# Fitting a minibinder to a MoaD/ThiS family protein

An exposed patch of nonpolar side chains and bare backbone poses a mixed chemical problem. A binder must cover the nonpolar surface, offer hydrogen bonds to the peptide groups it takes out of water, and accommodate any charges nearby. The target here, a MoaD/ThiS family protein, presented such a site, with valines, leucines and prolines lying among glycines and basic residues.

Target sequence: MMSMRVKVKFVPGRIAEYFHSKGDVELIDLPDGSRYRDLLNCLEERFCGSPGESLLDSFTCLCGGVPIPRKLEEPVNPGDEVVVVTLALGG

Starting binder sequence: MDIKIKKKKGKKLSIDIEADSIKEILEALAYASEEADAELKIFISAAQRIVLDYMFEGEYEDFKYKKFKFEVDAEGNGIFTFIFEKLQ

Modelled complex:
């Protein structure tokens, strides 16, 4: 099984701690053929929020300016850059 | 990208953003929320929701965003203005 790396950028960088990331950018390994649904699930597992809280209650995830929930079934490409953006009052 | 937050005569608040994409507008609002007090955060959150709704619709992909303005009038009503330029 081959894997790919997806670059995830946190905006602002401070929110990276909610995903156990040490930097403003994180590289996430996914199996080749993964879809954006798989990436979102990975981020949900990393997310340290209140019990029952989804990361989408506090953040939005974009790829190429498109909210990931609009492209859940699309394949993730190597080198794609994903941005996690904080929502005010989401935290 | 430029963001300005100010009070205007007869208004509680004005947020002006000049950006080349709606994504940049959303990100600018996120950065602004870091420095915002609780009241301003409420209005930034409302602005972000409006921007997200447009992003989910996808209808604006053929347009370059020139300016986003969010204003709160003296009565507390939020007024959103988007200015677009059609992509060539």

The 88-residue binder met the target mainly through helices 1 and 2. Each variant was made from the parent sequence, meaning the best design up to that point. All structures and binding effects were computed rather than measured. Below, target residues are labelled as such, and all others belong to the binder.

## M55V

With M55V, the binder was predicted to bind the target less tightly. On helix 2, M55 had lain against target L62, G65 and P67, and its backbone had hydrogen-bonded to target R70. The variant could not be placed reliably, but short, branched valine probably could not span the surface that methionine covered. M55 stayed.

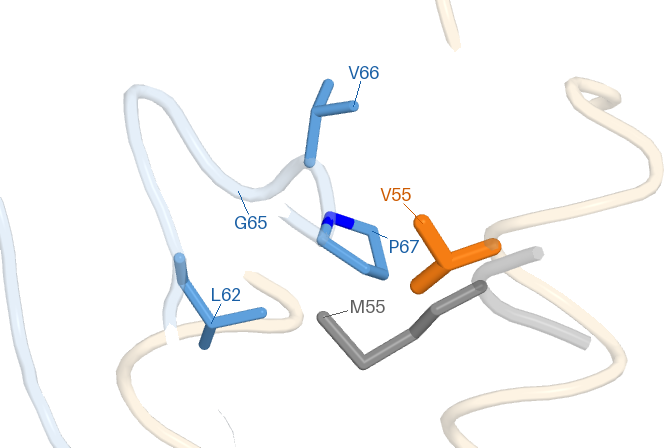
M55V is shown with the old side chain in gray, the new one in orange, and target L62, G65, V66 and P67 in blue. Dashes in these pictures mark polar contacts in a single prediction; a bond that most other predictions lack is treated as absent in the text.

## L26W and S33W

The binder carrying L26W and S33W fell far below the parent sequence in predicted binding. On helix 1, L26 had contacted target V85, and S33 had contacted target A88. No dependable arrangement emerged for the variant. One or both tryptophans may have been too bulky for the space between the proteins, and neither was kept.

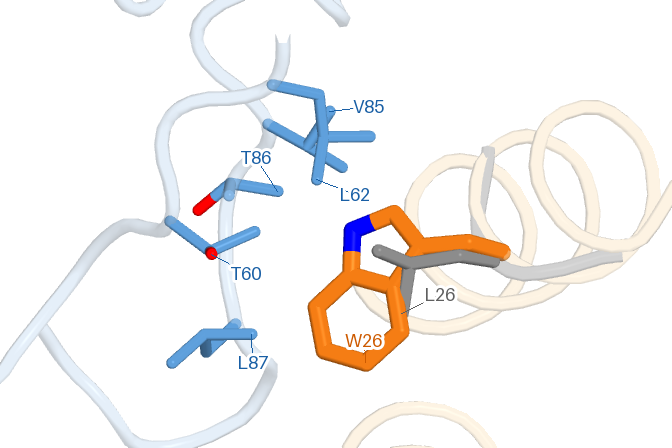
L26W is overlaid on the earlier design's pose, beside target T60, L62, V85, T86 and L87.

## S45G and E61D

The S45G and E61D variant was expected to bind more tightly than the parent sequence. S45, on helix 2, had hydrogen-bonded to the backbone of target A88 and rested against target A88 and L89, which glycine only grazed. In a loop, E61 had formed a salt bridge with target R70, whereas D61 merely brushed target V66. S33 and I44 also lost their packing against target A88. These losses did not explain the gain, but both mutations were carried forward.

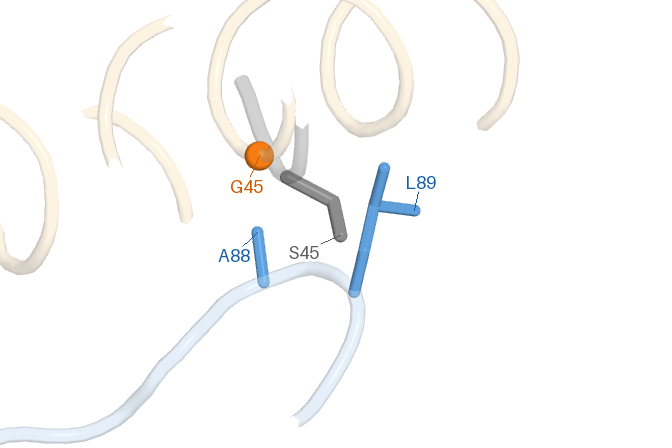
S45G is shown beside target A88 and L89.

## I42V and Q48Y

With I42V and Q48Y, both on helix 2, modelled binding was far weaker. I42 had hardly reached target L89, while Q48 had packed against target L87 and hydrogen-bonded to the backbone of target T86 and A88. A glutamine amide can donate and accept hydrogen bonds in a geometry that tyrosine cannot copy. Q48Y was therefore the likelier cause, although it was not isolated and the variant's placement was uncertain. Both were discarded.

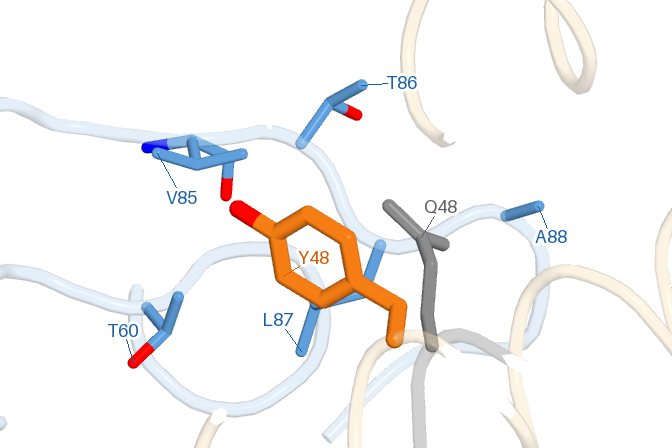
Q48Y is overlaid on the earlier design's pose, near target T60 and V85 through A88.

## K23Q

The K23Q binder outperformed the parent sequence in predicted binding. On helix 1, lysine had simply rested on target G65. Glutamine kept that contact, added packing against target L62 and hydrogen-bonded to the backbone of target G65. E27 also gained a salt bridge with target K9. A neutral amide plausibly suited this exposed backbone beside a nonpolar side chain, and Q23 was adopted.

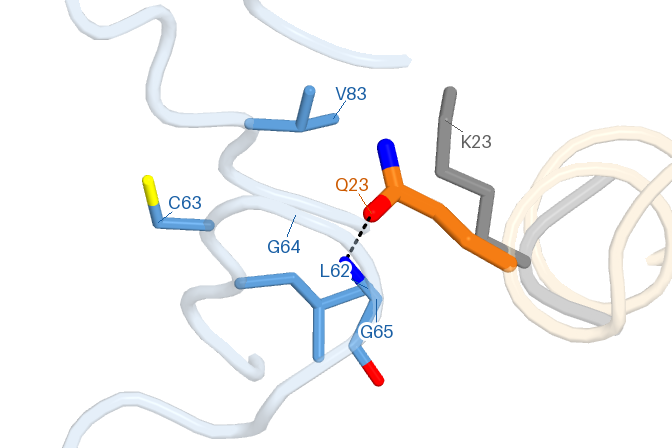
K23Q is shown with target L62, C63, G64, G65 and V83.

## Q23L and Q48S

The Q23L and Q48S variant was expected to bind far less tightly than the parent sequence. Leucine had no polar group to offer target G65, and serine was probably too short to bridge the backbone of target T86 and A88. No reliable complex was obtained, and the two effects could not be separated. Both glutamines stayed.

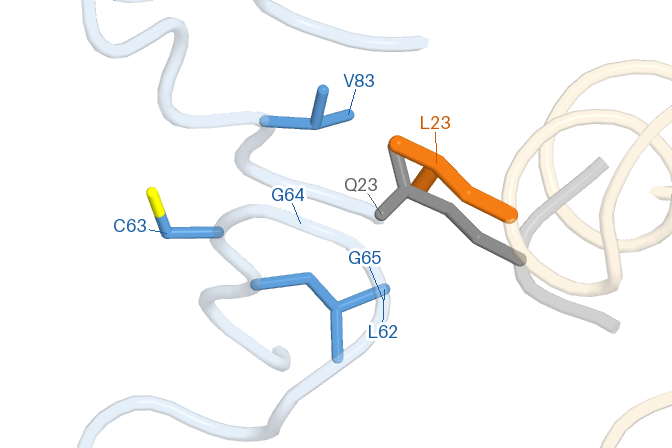
Q23L is shown near target L62 through G65 and V83.

## A30Y and E34M

With A30Y and E34M, predicted binding dropped sharply. On helix 1, A30 had lightly touched target V11, P12, V85 and T86, while E34 had packed against target P12 and R14 and paired with the arginine's charge. The variant had no trustworthy placement. Tyrosine may have crowded the interface, methionine could not form the salt bridge, and either might have been responsible. Neither was retained.

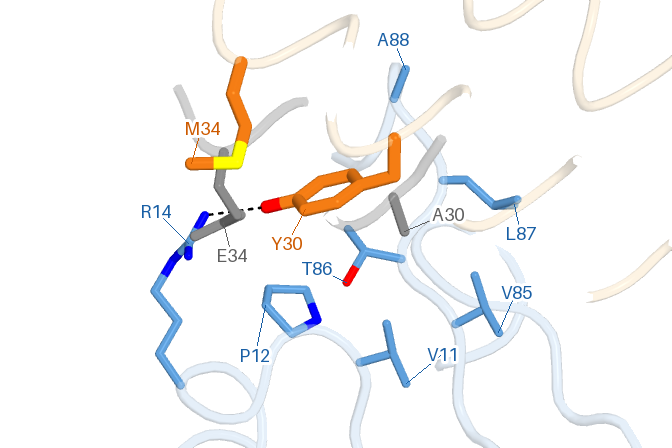
A30Y and E34M are shown with target V11, P12, R14 and V85 through A88.

## E27K and I44W

The binder carrying E27K and I44W performed about like the parent sequence in the prediction. On helix 1, K27 replaced the salt bridge to target K9 with a close approach of like charges, but it kept contact with target V11 and reached target V83. That packing may have offset the repulsion. On helix 2, W44 only grazed target A88, as isoleucine had. The parent sequence was unchanged.

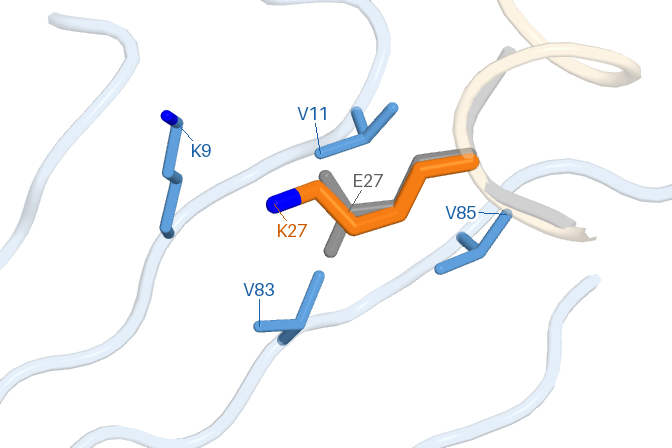
E27K is shown beside target K9, V11, V83 and V85.

## I5V and F56M

The I5V and F56M variant was expected to bind about as well as the parent sequence. Position 5, on strand 1, made no lasting target contact. On helix 2, F56 had covered target P67, P69 and R70, and methionine retained target P67 and R70. L52 shifted from target L87 to target P67, while L26 left target V85 and E27 lost its salt bridge. Flexible, nonpolar methionine seemed an adequate substitute for the ring, but neither mutation was kept.

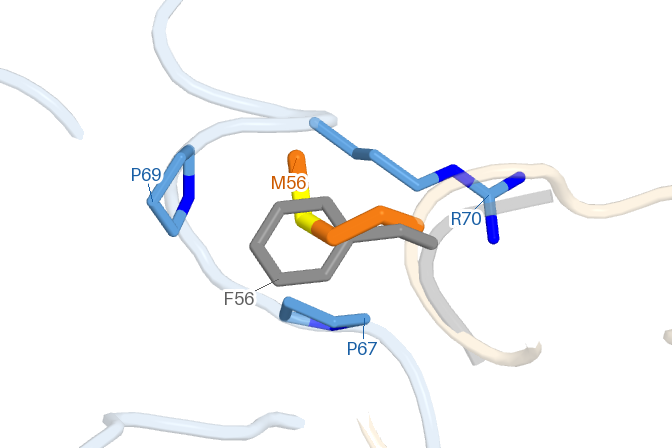
F56M is shown against target P67, P69 and R70.

## G45W and F56Y

With G45W and F56Y, the binder was predicted to bind about as tightly as before. W45 lay against target L89, and Y56 preserved the ring's contacts with target P67, P69 and R70. S33 and I44 regained packing against target A88, while L52 lost target L87. Position 45 apparently had room for a large side chain, but the pair brought no net benefit and was set aside.

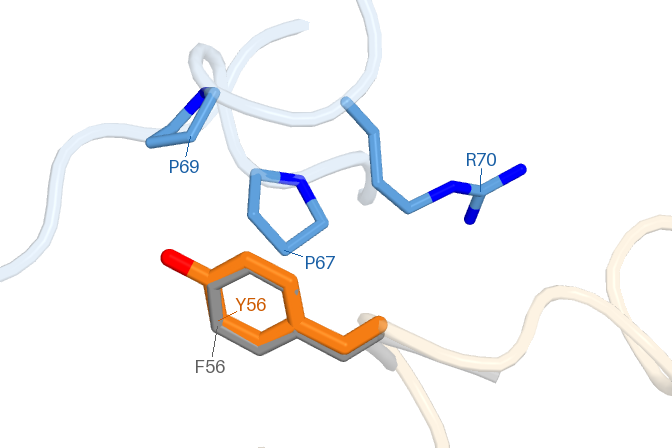
F56Y is shown against target P67, P69 and R70.

## E57A and G78E

The binder carrying E57A and G78E surpassed the parent sequence in computed binding. Neither position 57 on helix 2 nor position 78 on strand 4 touched the target consistently, before or after, so contacts gave no explanation. An effect on the binder's own fold was possible, since alanine favors helices. Both mutations were adopted.

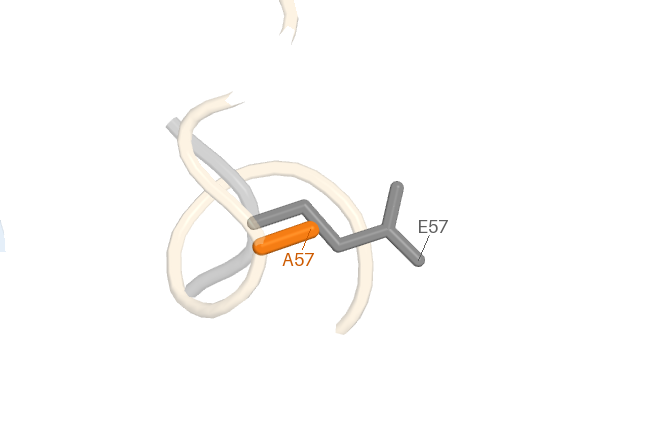
E57A is shown with no target residue close enough to draw.

## Q23K

The Q23K variant was expected to bind less tightly than the parent sequence. The restored lysine still touched target G65 but lost the hydrogen bond to its backbone and the packing against target L62. The salt bridge from E27 to target K9 also disappeared. This reversal supported the earlier inference that glutamine suited the position, and Q23 stayed.

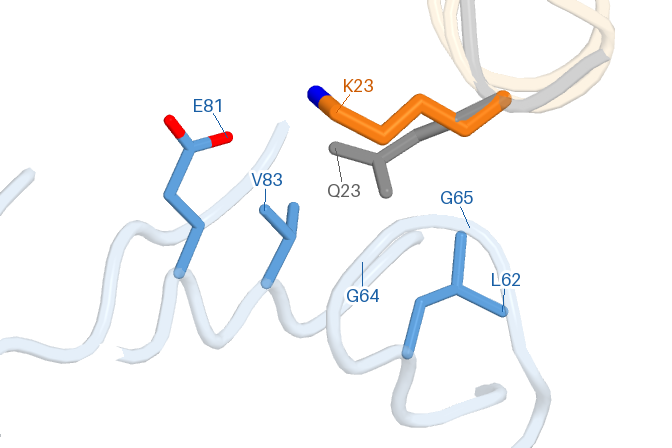
Q23K is shown with target L62, G64, G65, E81 and V83.

## Y31L

With Y31L, modelled binding weakened. Both side chains at this helix 1 position lay against target V11 and P12, and A30 even gained packing against target T86, so the contacts alone did not account for the decline. Aromatic rings often stack well on proline, which leucine may have matched poorly. Y31 was retained.

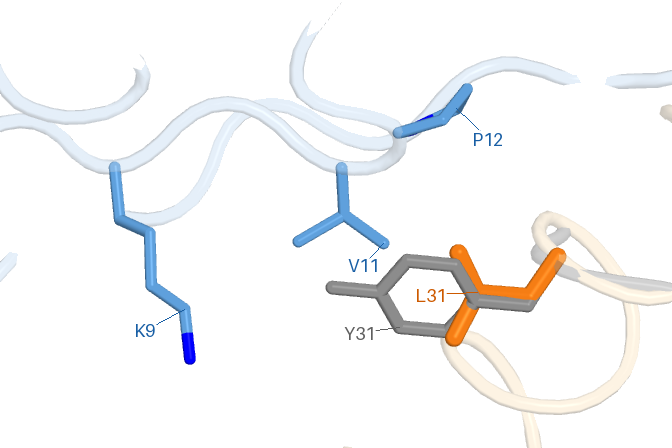
Y31L is shown beside target K9, V11 and P12.

## Q23N and Q48M

The binder carrying Q23N and Q48M greatly underperformed the parent sequence in the prediction, and its position on the target was uncertain. Asparagine kept an amide but may have been too short to reach the backbone of target G65. Methionine resembled glutamine in length but lacked the amide that had bonded to target T86 and A88. Either change could have contributed, and both were rejected.

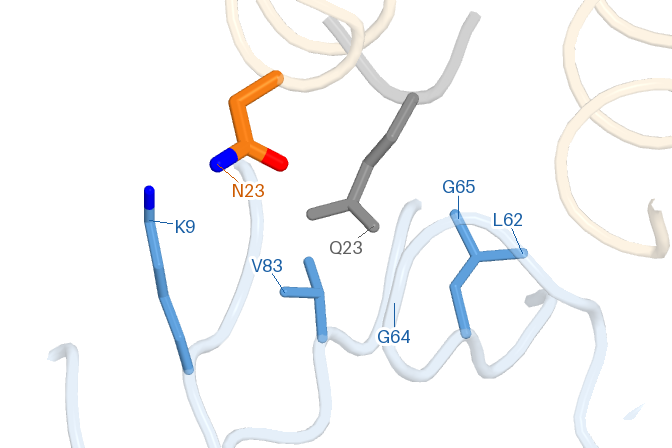
Q23N is overlaid on the earlier design's pose, near target K9, L62, G64, G65 and V83.

## K11G and F43A

The K11G and F43A variant was expected to bind more tightly than the parent sequence. Position 11 on strand 2 and position 43 on helix 2 had no persistent target contact in either form. The gain was presumably indirect and could not be assigned to either mutation. Both entered the parent sequence.

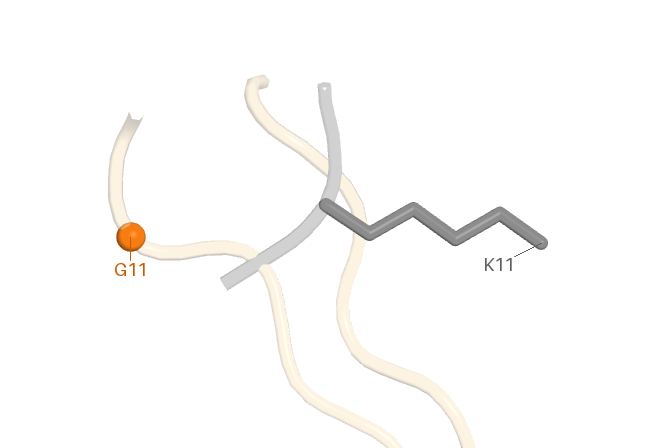
K11G is shown with the old binder overlaid on the new pose and no target residue near enough to draw.

## F56I

With F56I, the binder was predicted to bind far less tightly. Isoleucine kept contact with target P67, and its backbone hydrogen-bonded to target R70, but it no longer packed against target P69 or R70. Q23 shifted its packing from target V83 to target G65, L26 lost target V85, and L52 lost target L87. Since methionine and tyrosine had been tolerated, the likely problem was isoleucine's shorter reach and branching near the backbone. F56 stayed.

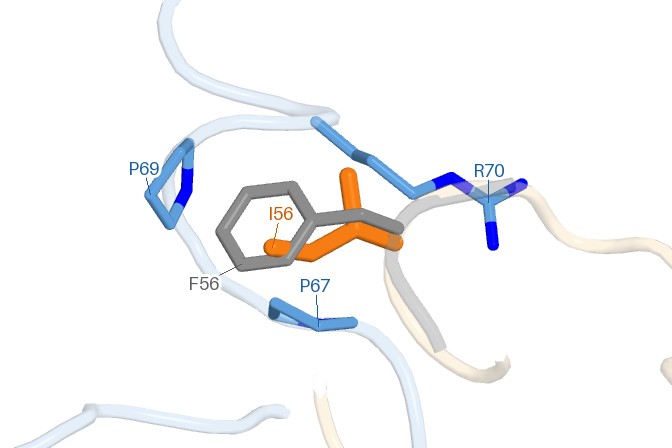
F56I is shown against target P67, P69 and R70.

## A46I and G58A

The binder carrying A46I and G58A trailed the parent sequence in computed binding. Before and after, position 46 on helix 2 only grazed target L89, and loop position 58 only grazed target R70. Q23 again traded packing against target V83 for target G65. These small differences offered no clear explanation, and neither mutation was kept.

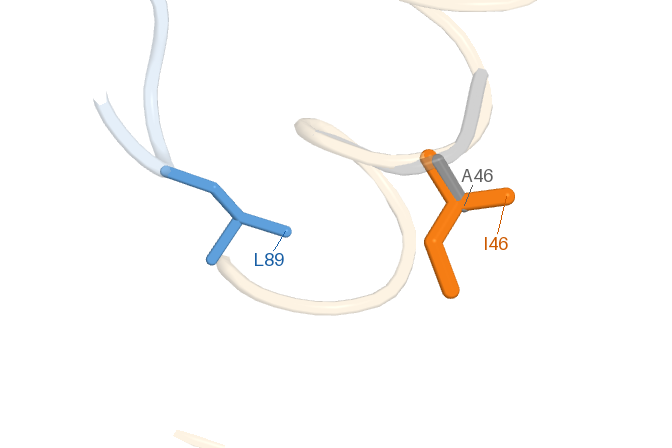
A46I is shown near target L89.

## E27R and E34D

The E27R and E34D variant was expected to bind far less tightly than the parent sequence. R27 still touched target V11 but put a positive charge beside target K9. D34 kept the salt bridge to target R14 and packed against target P12 and R14. Meanwhile, Q23 packed against target G65 but lost its hydrogen bond there, along with its contacts with target L62 and V83. Because lysine had been tolerated at position 27, repulsion alone seemed insufficient. The larger arginine or shorter aspartate may have displaced helix 1. Both were discarded.

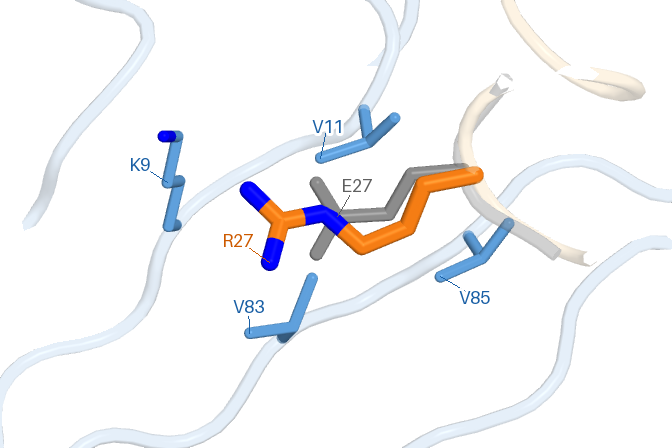
E27R is shown beside target K9, V11, V83 and V85.

## I22A and F56M

With I22A and F56M, predicted binding was about the same. On helix 1, alanine gave up the faint contact between I22 and target G65, while M56 covered target P67, P69 and R70 as phenylalanine had. Q23 lost target V83, L26 lost target V85, and E27 lost its salt bridge, with no evident net cost. Methionine again seemed acceptable, but the parent sequence stood.

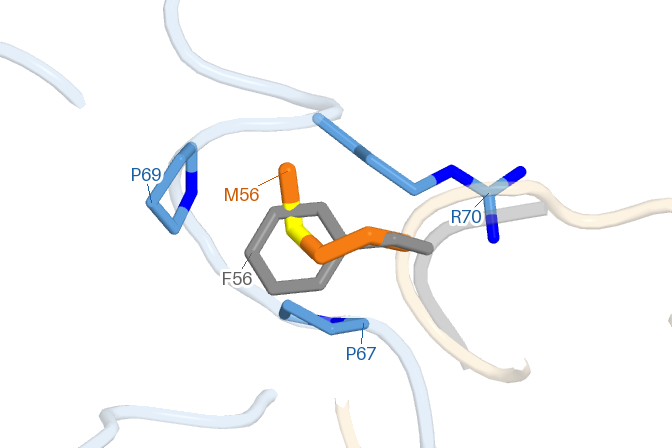
F56M is shown with target P67, P69 and R70.

## K11G, K23Q, F43A, S45G, E57A, E61D and G78E together

The best design carried these seven mutations and was predicted to bind far more tightly than the starting binder. In its confidently modelled interface, D61 formed a salt bridge with target R70, which it had not done when first introduced. Of the retained mutations, only K23Q had been tested alone.

Final binder sequence: MDIKIKKKKGGKLSIDIEADSIQEILEALAYASEEADAELKIAIGAAQRIVLDYMFAGEYDDFKYKKFKFEVDAEGNEIFTFIFEKLQ

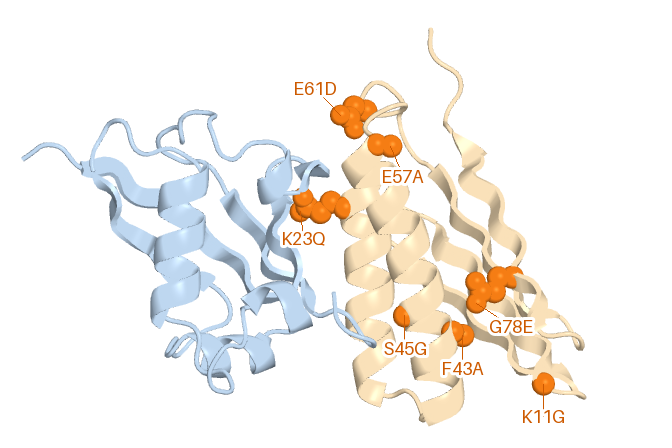
The final complex is shown with the target in pale blue, the binder in pale orange, and side chains that differ from the start as orange spheres.

The predictions favored a binder that met the target's exposed backbone with glutamines, Q23 at target G65 and Q48 at target T86 and A88. Every variant that replaced Q48 fared far worse, although each carried a second mutation.

Around these amides, the favored surface was nonpolar. L26 met target V85, and L52 met target T60 and L87. Aromatic Y31 was preferred to leucine over target V11 and P12, and long M55 to valine across target L62, G65 and P67. Position 56 suited phenylalanine against target P67, P69 and R70, with tyrosine or methionine tolerated in paired mutations. Acidic residues at 27, 34 and 61 complemented target K9, R14 and R70, respectively, although the salt bridge from position 27 appeared dispensable.

The predictions argued against lysine at 23 and short, branched side chains at 55 or 56. They also disfavored the pairs L26W with S33W, A30Y with E34M, E27R with E34D, and A46I with G58A, so added bulk along the contact face of helix 1 called for particular caution.